Student: The target is sarcosine oxidase subunit delta from Corynebacterium sp.: MMLIECPNCGPRNENEFKYGGEAHVAYPEDPNALSDKEWSRYLFYRGNKKGIFAERWVHSGGCRKWFNALRDTVSYEFKAVYRAGEARPQLDSTEGGTR

The starting minibinder is: GPADLRRVDRLFERARRSIGGVPEQARRLFRKMAGKYRERVARGEISLKVFLRLIKLAIEALFEAIEKNDDIPALIDLFLAVDAALERQ

A model of the two together, with the target as the first chain:
Amino acid sequence: MMLIECPNCGPRNENEFKYGGEAHVAYPEDPNALSDKEWSRYLFYRGNKKGIFAERWVHSGGCRKWFNALRDTVSYEFKAVYRAGEARPQLDSTEGGTR
Amino acid sequence: GPADLRRVDRLFERARRSIGGVPEQARRLFRKMAGKYRERVARGEISLKVFLRLIKLAIEALFEAIEKNDDIPALIDLFLAVDAALERQ
């Protein structure tokens, strides 16, 4: 069973967490100007890039706070976790920096 | 059905109380789109399960509207309530 390192509680069983969507997907600047089609496209946005993906998670079974994670979409490995409001960390690996 | 619509309406009342800390522009859009989804349930065009998926995505978007703001426990509670309701579908 995999452990996820909550930034507030330390390592906890993965069953205590819930996925909360892709992180850093900028909210529309003028949301009232969006057509229904544009809004739907924004809601169903998926960064389908292979590699490192920034995600939002919540520690539902613990502190009930959200945080961000960099996770590999192929291996599902958590490469980093960071607090809400913090900048996306740079990974220092041969898989190179993501933009 | 009528029971599904009552569940939708109870969720709307909870959401209205839960999103007060979200910027007004984002709250307005959320309420507008949630209302449109409700009407589609009422017309039988989408199921409660589809409605809950759309609302969950819309709530996920609200976290982006407040990403650099303070933690909003009421929005987190709403997200978890919707997620739990969706898993029961």
């Amino acid at each position: 069973m995999m452990l996820i390192e909550c930034p507030n509680c330390g390592p906890r069983n993965e069953n205590e967490f819930k996925y909360g969507g892709e992180a850093h997907v900028a909210y529309p600047e003028d949301p009232n100007a969006l057509s229904d089609k544009e809004w739907s496209r924004y809601l169903f946005y998926r960064g389908n890039k292979k590699g490192i993906f920034a995600e939002r998670w919540v520690h539902s079974g613990g502190c009930r706070k959200w945080f961000n994670a960099l996770r590999d979409t192929v291996s599902y490995e958590f490469k980093a976790v960071y607090r809400a409001g913090e900048a996306r960390p740079q990974l220092d690996s041969t898989e190179g920096g993501t933009r | 059905g009528p029971a599904d619509l009552r569940r939708v309406d109870r969720l709307f009342e909870r959401a209205r109380r839960s999103i007060g800390g979200v910027p007004e522009q984002a709250r307005r859009l959320f309420r507008k789109m949630a209302g449109k989804y409700r009407e589609r349930v009422a017309r039988g065009e989408i199921s409660l399960k589809v409605f809950l998926r759309l609302i969950k995505l819309a709530i996920e978007a609200l976290f982006e509207a407040i990403e650099k703001n303070d933690d909003i426990p009421a929005l987190i509670d709403l997200f978890l309530a919707v997620d739990a309701a969706l898993e029961r579908q």

Tutor: All structures and changes in binding discussed here are computed predictions, unconfirmed by measurement.

Student: The first variant changes binder methionine 33 to asparagine and glutamate 60 to phenylalanine. The original residues touch target Trp39 and Gly20, respectively. What happens?

Tutor: It is a far poorer predicted binder. Phe60 spreads over target Gly20 through Glu22, but Asn33 only grazes target Trp39 and Leu43. Losing nonpolar cover on Trp39 may hurt, though either mutation could be responsible.

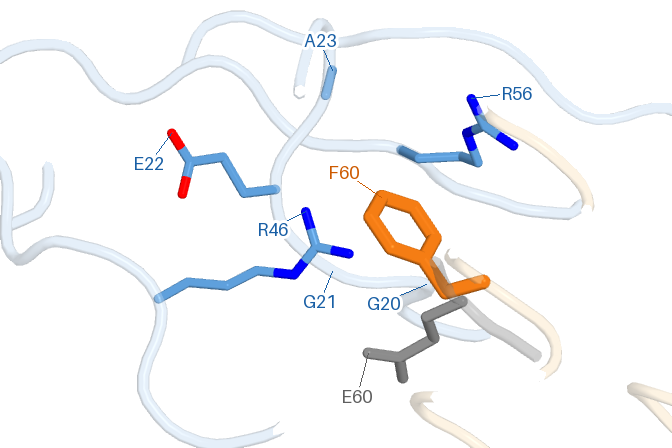
Glutamate 60 to phenylalanine, with the old side chain gray, the new one orange, and target residues including Gly20, Glu22 and Arg56 blue. Only one of the repeated predictions is pictured each time, with dashes for its possible hydrogen bonds; the text goes by what most predictions agree on, which may be fewer bonds.

Student: What about glutamate 60 to isoleucine, against target Gly20?

Tutor: It is predicted to be harmless, without gain, so the start remains the working design. Ile60 also touches Gly20, suggesting that this contact needs no charge.

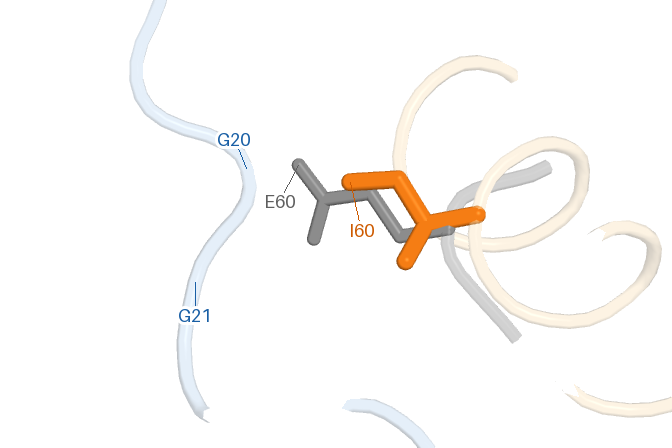
Glutamate 60 to isoleucine, beside target Gly20 and Gly21.

Student: And methionine 33 to valine with phenylalanine 63 to tyrosine? The methionine meets target Trp39, the phenylalanine target Arg56 and Trp66.

Tutor: The calculation strongly disfavors the pair. No reliable bound arrangement emerges, so contacts cannot explain why.

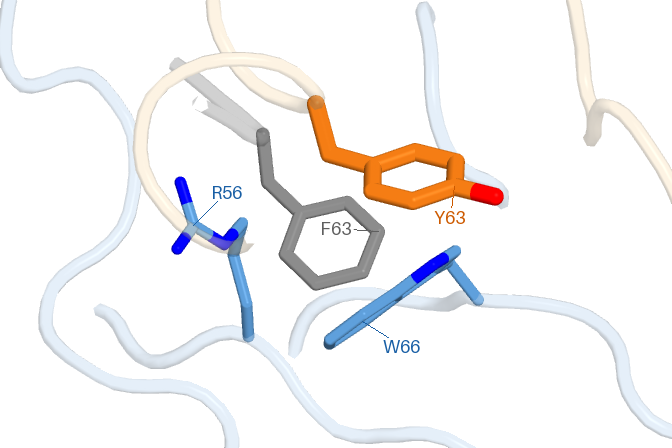
Phenylalanine 63 to tyrosine, with target Arg56 and Trp66.

Student: Next comes methionine 33 to phenylalanine with tyrosine 37 to leucine. Both originals touch target Trp39, the tyrosine through a hydrogen bond.

Tutor: This variant is predicted to bind more weakly. Phe33 rests on target Leu43 instead, and Leu37 finds no lasting partner. Giving up both contacts with Trp39 is the likely cost.

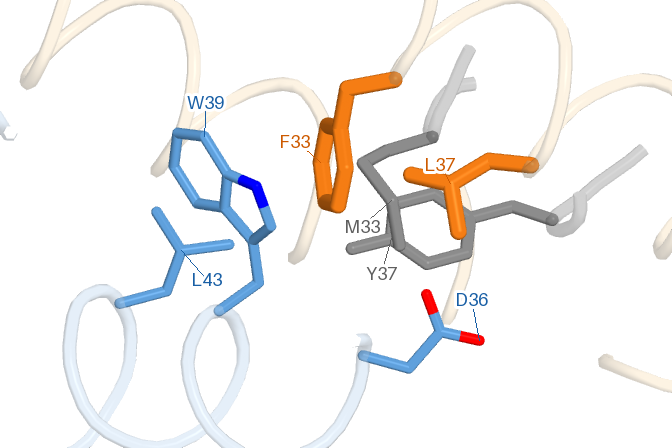
Methionine 33 to phenylalanine and tyrosine 37 to leucine, near target Asp36, Trp39 and Leu43.

Student: Binder Leu29 touches target Pro31 and Trp39, while binder Asp71 pairs with target Lys65. How about leucine 29 to tryptophan with aspartate 71 to glutamine?

Tutor: Predicted binding is about the same, and neither is kept. The binder shifts, Trp29 touches only Pro31, and Gln71 hydrogen-bonds to the backbone of target Trp66. Gains there may offset lost packing on Trp39.

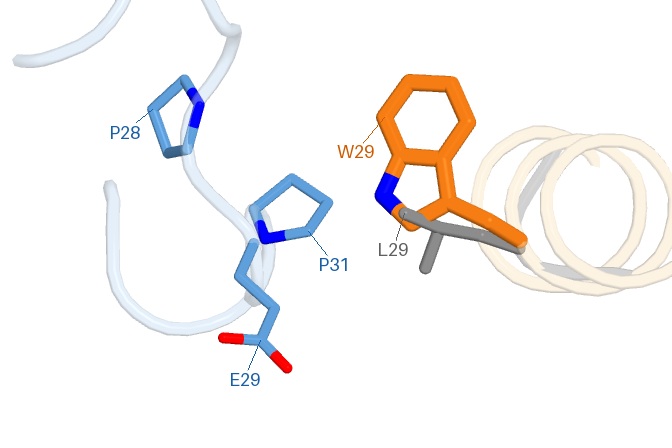
Leucine 29 to tryptophan near target Pro31, with the old binder overlaid on the new pose.

Student: What of arginine 28 to histidine with leucine 80 to glutamine? The arginine brushes target Asn32, and the leucine lies against target Lys18 and Ser60.

Tutor: Together they are predicted to be very harmful. The model cannot place this binder dependably, leaving the cause unresolved.

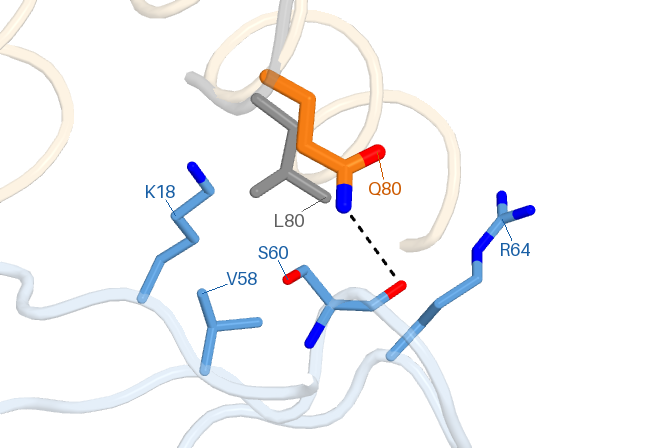
Leucine 80 to glutamine, with target Lys18, Val58, Ser60 and Arg64.

Student: And glutamate 60 to phenylalanine alone, at target Gly20?

Tutor: It is a poorer predicted binder. The ring covers target Gly20 and Gly21, but binder Tyr37 loses its hydrogen bond to target Trp39, and binder Leu57 leaves target Phe44. Since isoleucine is tolerated, the larger ring may disturb the fit.

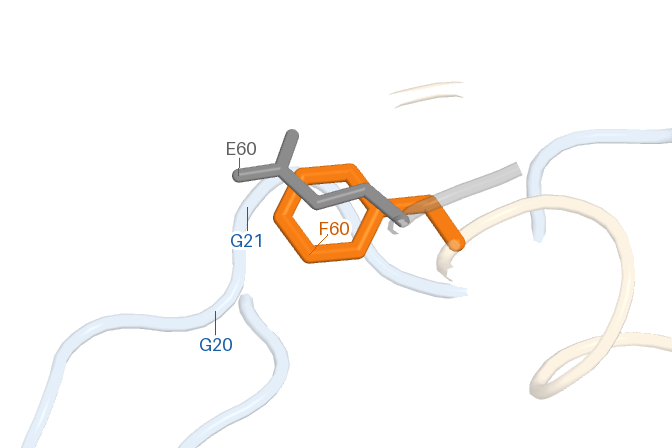
Glutamate 60 to phenylalanine, beside target Gly20 and Gly21.

Student: In the binder's second helix, Gln25 touches target Pro31. What does glutamine 25 to proline do?

Tutor: It is slightly favored by the calculation and enters the working design. Pro25 touches the same residue, so contacts do not explain the gain. Proline might steady the start of the helix.

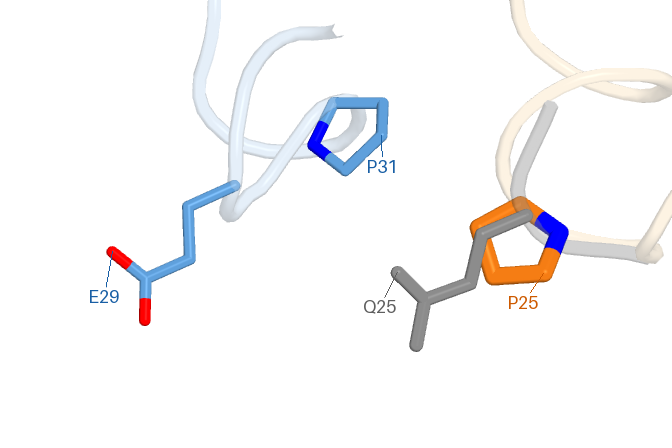
Glutamine 25 to proline, near target Glu29 and Pro31.

Student: Now take glutamate 64 to asparagine with isoleucine 76 to threonine. The glutamate contacts target His24, Val25 and Tyr27 and forms a salt bridge with Arg56; the isoleucine touches target Arg64 and Trp66.

Tutor: This variant is predicted to bind more tightly, and both mutations are kept. Asn64 hydrogen-bonds to target Tyr42 and Arg56, and Thr76 to target Trp66. Short polar groups seem to suit these sites, though their separate contributions are unknown.

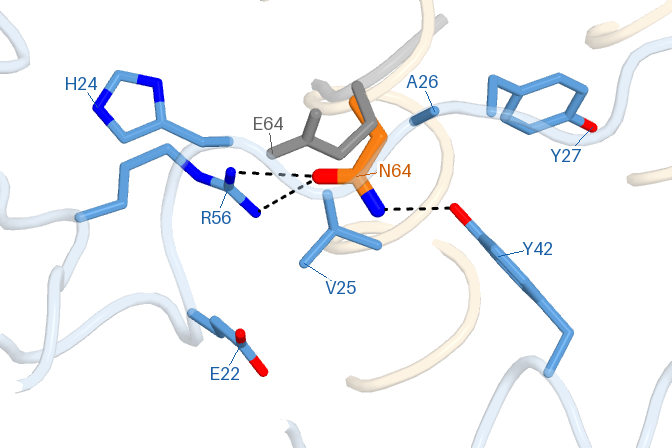
Glutamate 64 to asparagine, among target His24, Val25, Tyr27, Tyr42 and Arg56.

Student: In a binder loop, Asp70 has no regular partner and Asp71 pairs with target Lys65. What about aspartate 70 to proline with aspartate 71 to asparagine?

Tutor: This is a better predicted binder and becomes the working design. Pro70 rests against target Trp66 and Ala84, while Asn71 touches Lys65 and hydrogen-bonds to Trp66's backbone. Together they may seat the loop more firmly against that target strand.

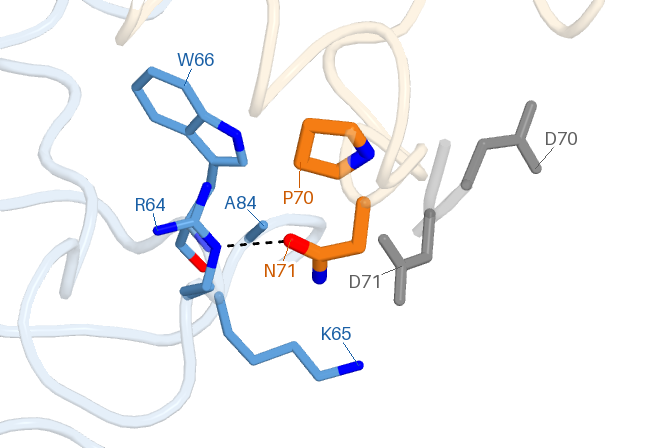
Aspartate 70 to proline and aspartate 71 to asparagine, near target Lys65, Trp66 and Ala84.

Student: Binder Lys36 forms a salt bridge with target Asp36. How does lysine 36 to arginine fare?

Tutor: Predicted binding hardly changes, so lysine stays. Arg36 makes the same bridge, and either positive group apparently serves.

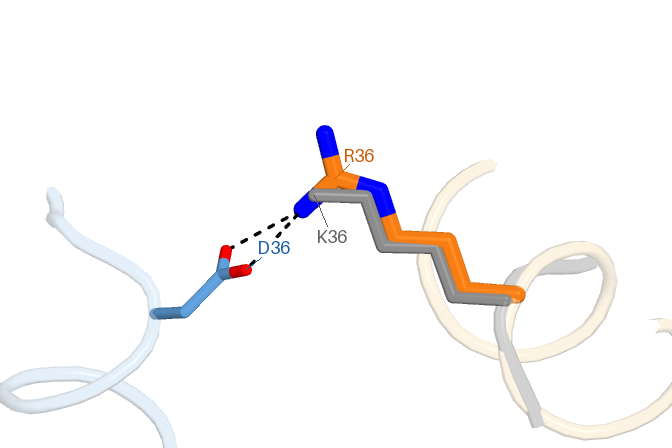
Lysine 36 to arginine, opposite target Asp36.

Student: And leucine 54 to serine, where the binder's third helix meets target Phe44?

Tutor: It is predicted to bind far more weakly. Ser54 holds no stable contact, and binder Met33 and Tyr37 both lose target Trp39. The leucine probably anchors the wider hydrophobic patch in a way that small, polar serine cannot.

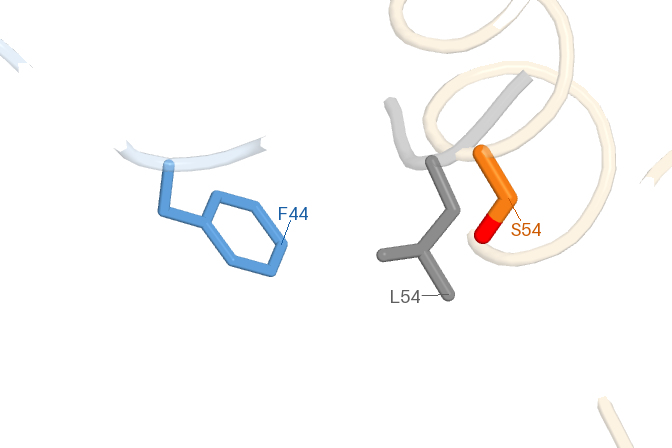
Leucine 54 to serine, beside target Phe44.

Student: Binder Lys68 only skims target Ala84 and Gly85. What follows from lysine 68 to threonine?

Tutor: The calculation is indifferent, and lysine remains. Thr68 settles against Gly85, a peripheral contact that seems to add little.

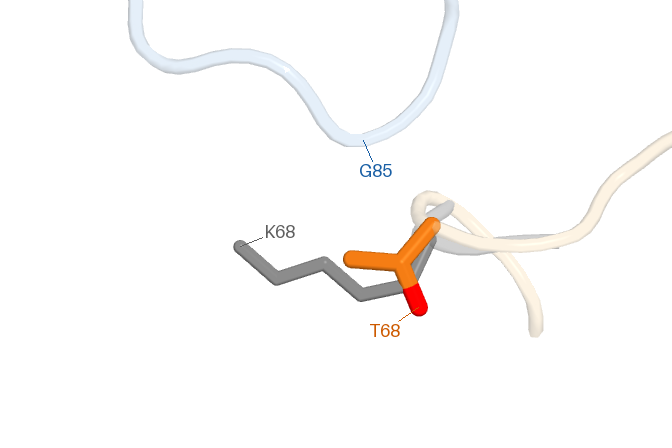
Lysine 68 to threonine, beside target Gly85.

Student: What about proline 70 to tryptophan with phenylalanine 79 to tryptophan? The proline touches target Trp66 and Ala84, the phenylalanine target Gly20 and Trp66.

Tutor: The pair is strongly disfavored by the calculation. Both keep those partners, and Trp79 adds target Lys18 and Tyr19, but the binder shifts and its Leu29 and Met33 leave target Trp39. The added bulk may lever it off that patch.

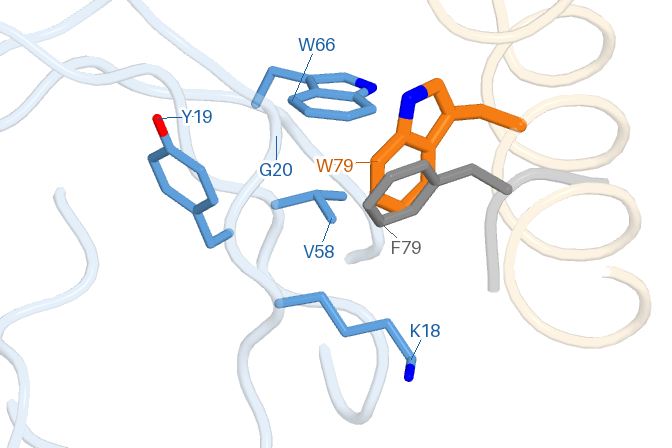
Phenylalanine 79 to tryptophan, among target Lys18, Tyr19, Gly20, Val58 and Trp66.

Student: And leucine 29 to arginine, at target Pro31 and Trp39?

Tutor: It is predicted to be harmless but is not adopted. Arg29 keeps both contacts, bonds to the target backbone and pairs with target Asp36. Binder Tyr37 loses its bond to Trp39, perhaps cancelling those gains.

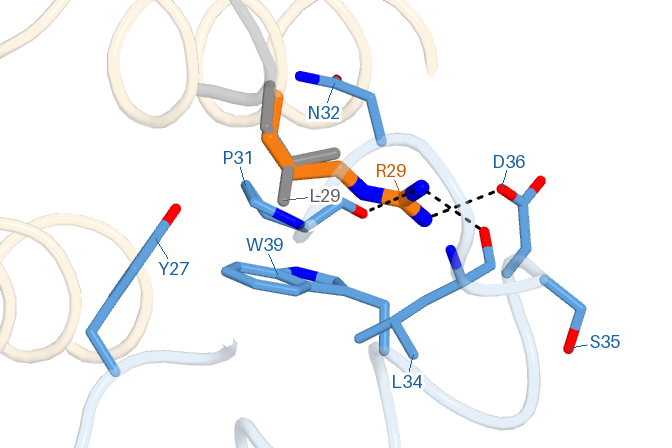
Leucine 29 to arginine, near target Pro31, Leu34, Asp36 and Trp39.

Student: Consider asparagine 64 to serine with lysine 68 to tyrosine. The asparagine bonds to target Tyr42 and Arg56, and the lysine grazes target Ala84 and Gly85.

Tutor: Predicted binding stays about level, so the working design stands. Ser64 hydrogen-bonds to target Arg56 and the Val25 backbone, while Tyr68 touches target Gly85 and Arg99. Serine plausibly fills asparagine's polar role.

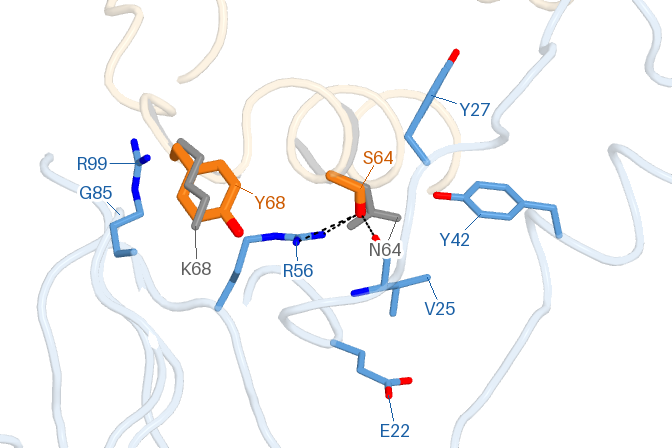
Asparagine 64 to serine and lysine 68 to tyrosine, with target Val25, Arg56, Gly85 and Arg99.

Student: How about leucine 80 to serine with glutamate 87 to tyrosine? The leucine touches target Lys18 and Ser60, and the glutamate pairs with that lysine.

Tutor: The calculation shows no real preference, and neither is kept. Ser80 scarcely reaches the target and Tyr87 has no consistent partner, suggesting that the original contacts are dispensable.

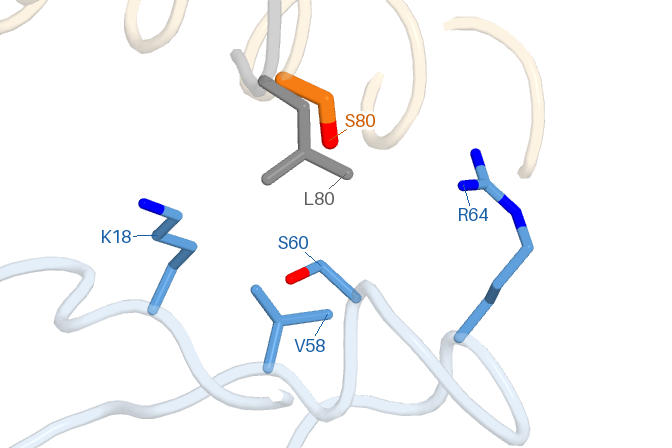
Leucine 80 to serine, near target Lys18, Ser60 and Arg64.

Student: Which design comes out best overall?

Tutor: The one carrying Pro25, Asn64, Pro70, Asn71 and Thr76, a far better predicted binder than the start: GPADLRRVDRLFERARRSIGGVPEPARRLFRKMAGKYRERVARGEISLKVFLRLIKLAIEALFNAIEKNPNIPALTDLFLAVDAALERQ

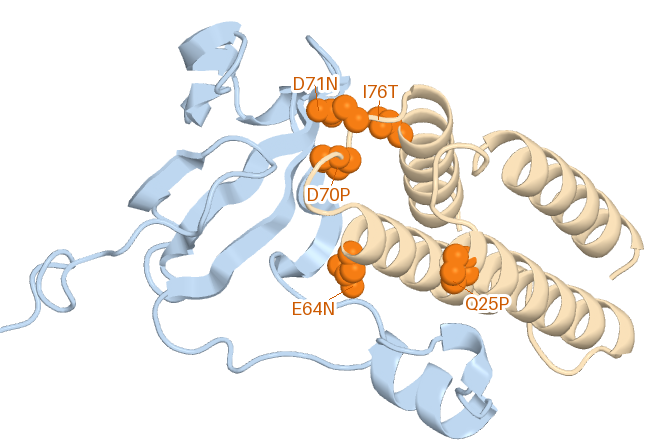
The final complex, with the target pale blue, the binder pale orange, and side chains differing from the start as orange spheres.

Student: What does this target want from a binder?

Tutor: The predictions favor nonpolar cover over target Trp39, Leu43 and Phe44. Binder Leu54 has the clearest support, alongside Leu57, Met33 and the hydrogen-bonding Tyr37, whose individual roles are not isolated. They also favor short polar side chains at binder positions 64 and 76, bonding to target Arg56 and Trp66, and a loop with Pro70 and Asn71 against target Lys65 and Trp66.

Binder positions 29, 36 and 68 tolerate some variety, and extra contacts there bring no clear predicted gain. The calculation disfavors serine at 54, phenylalanine at 60 and paired tryptophans at 70 and 79. Each of those costs contacts with target Trp39, so the predictions favor preserving that patch over adding bulk elsewhere.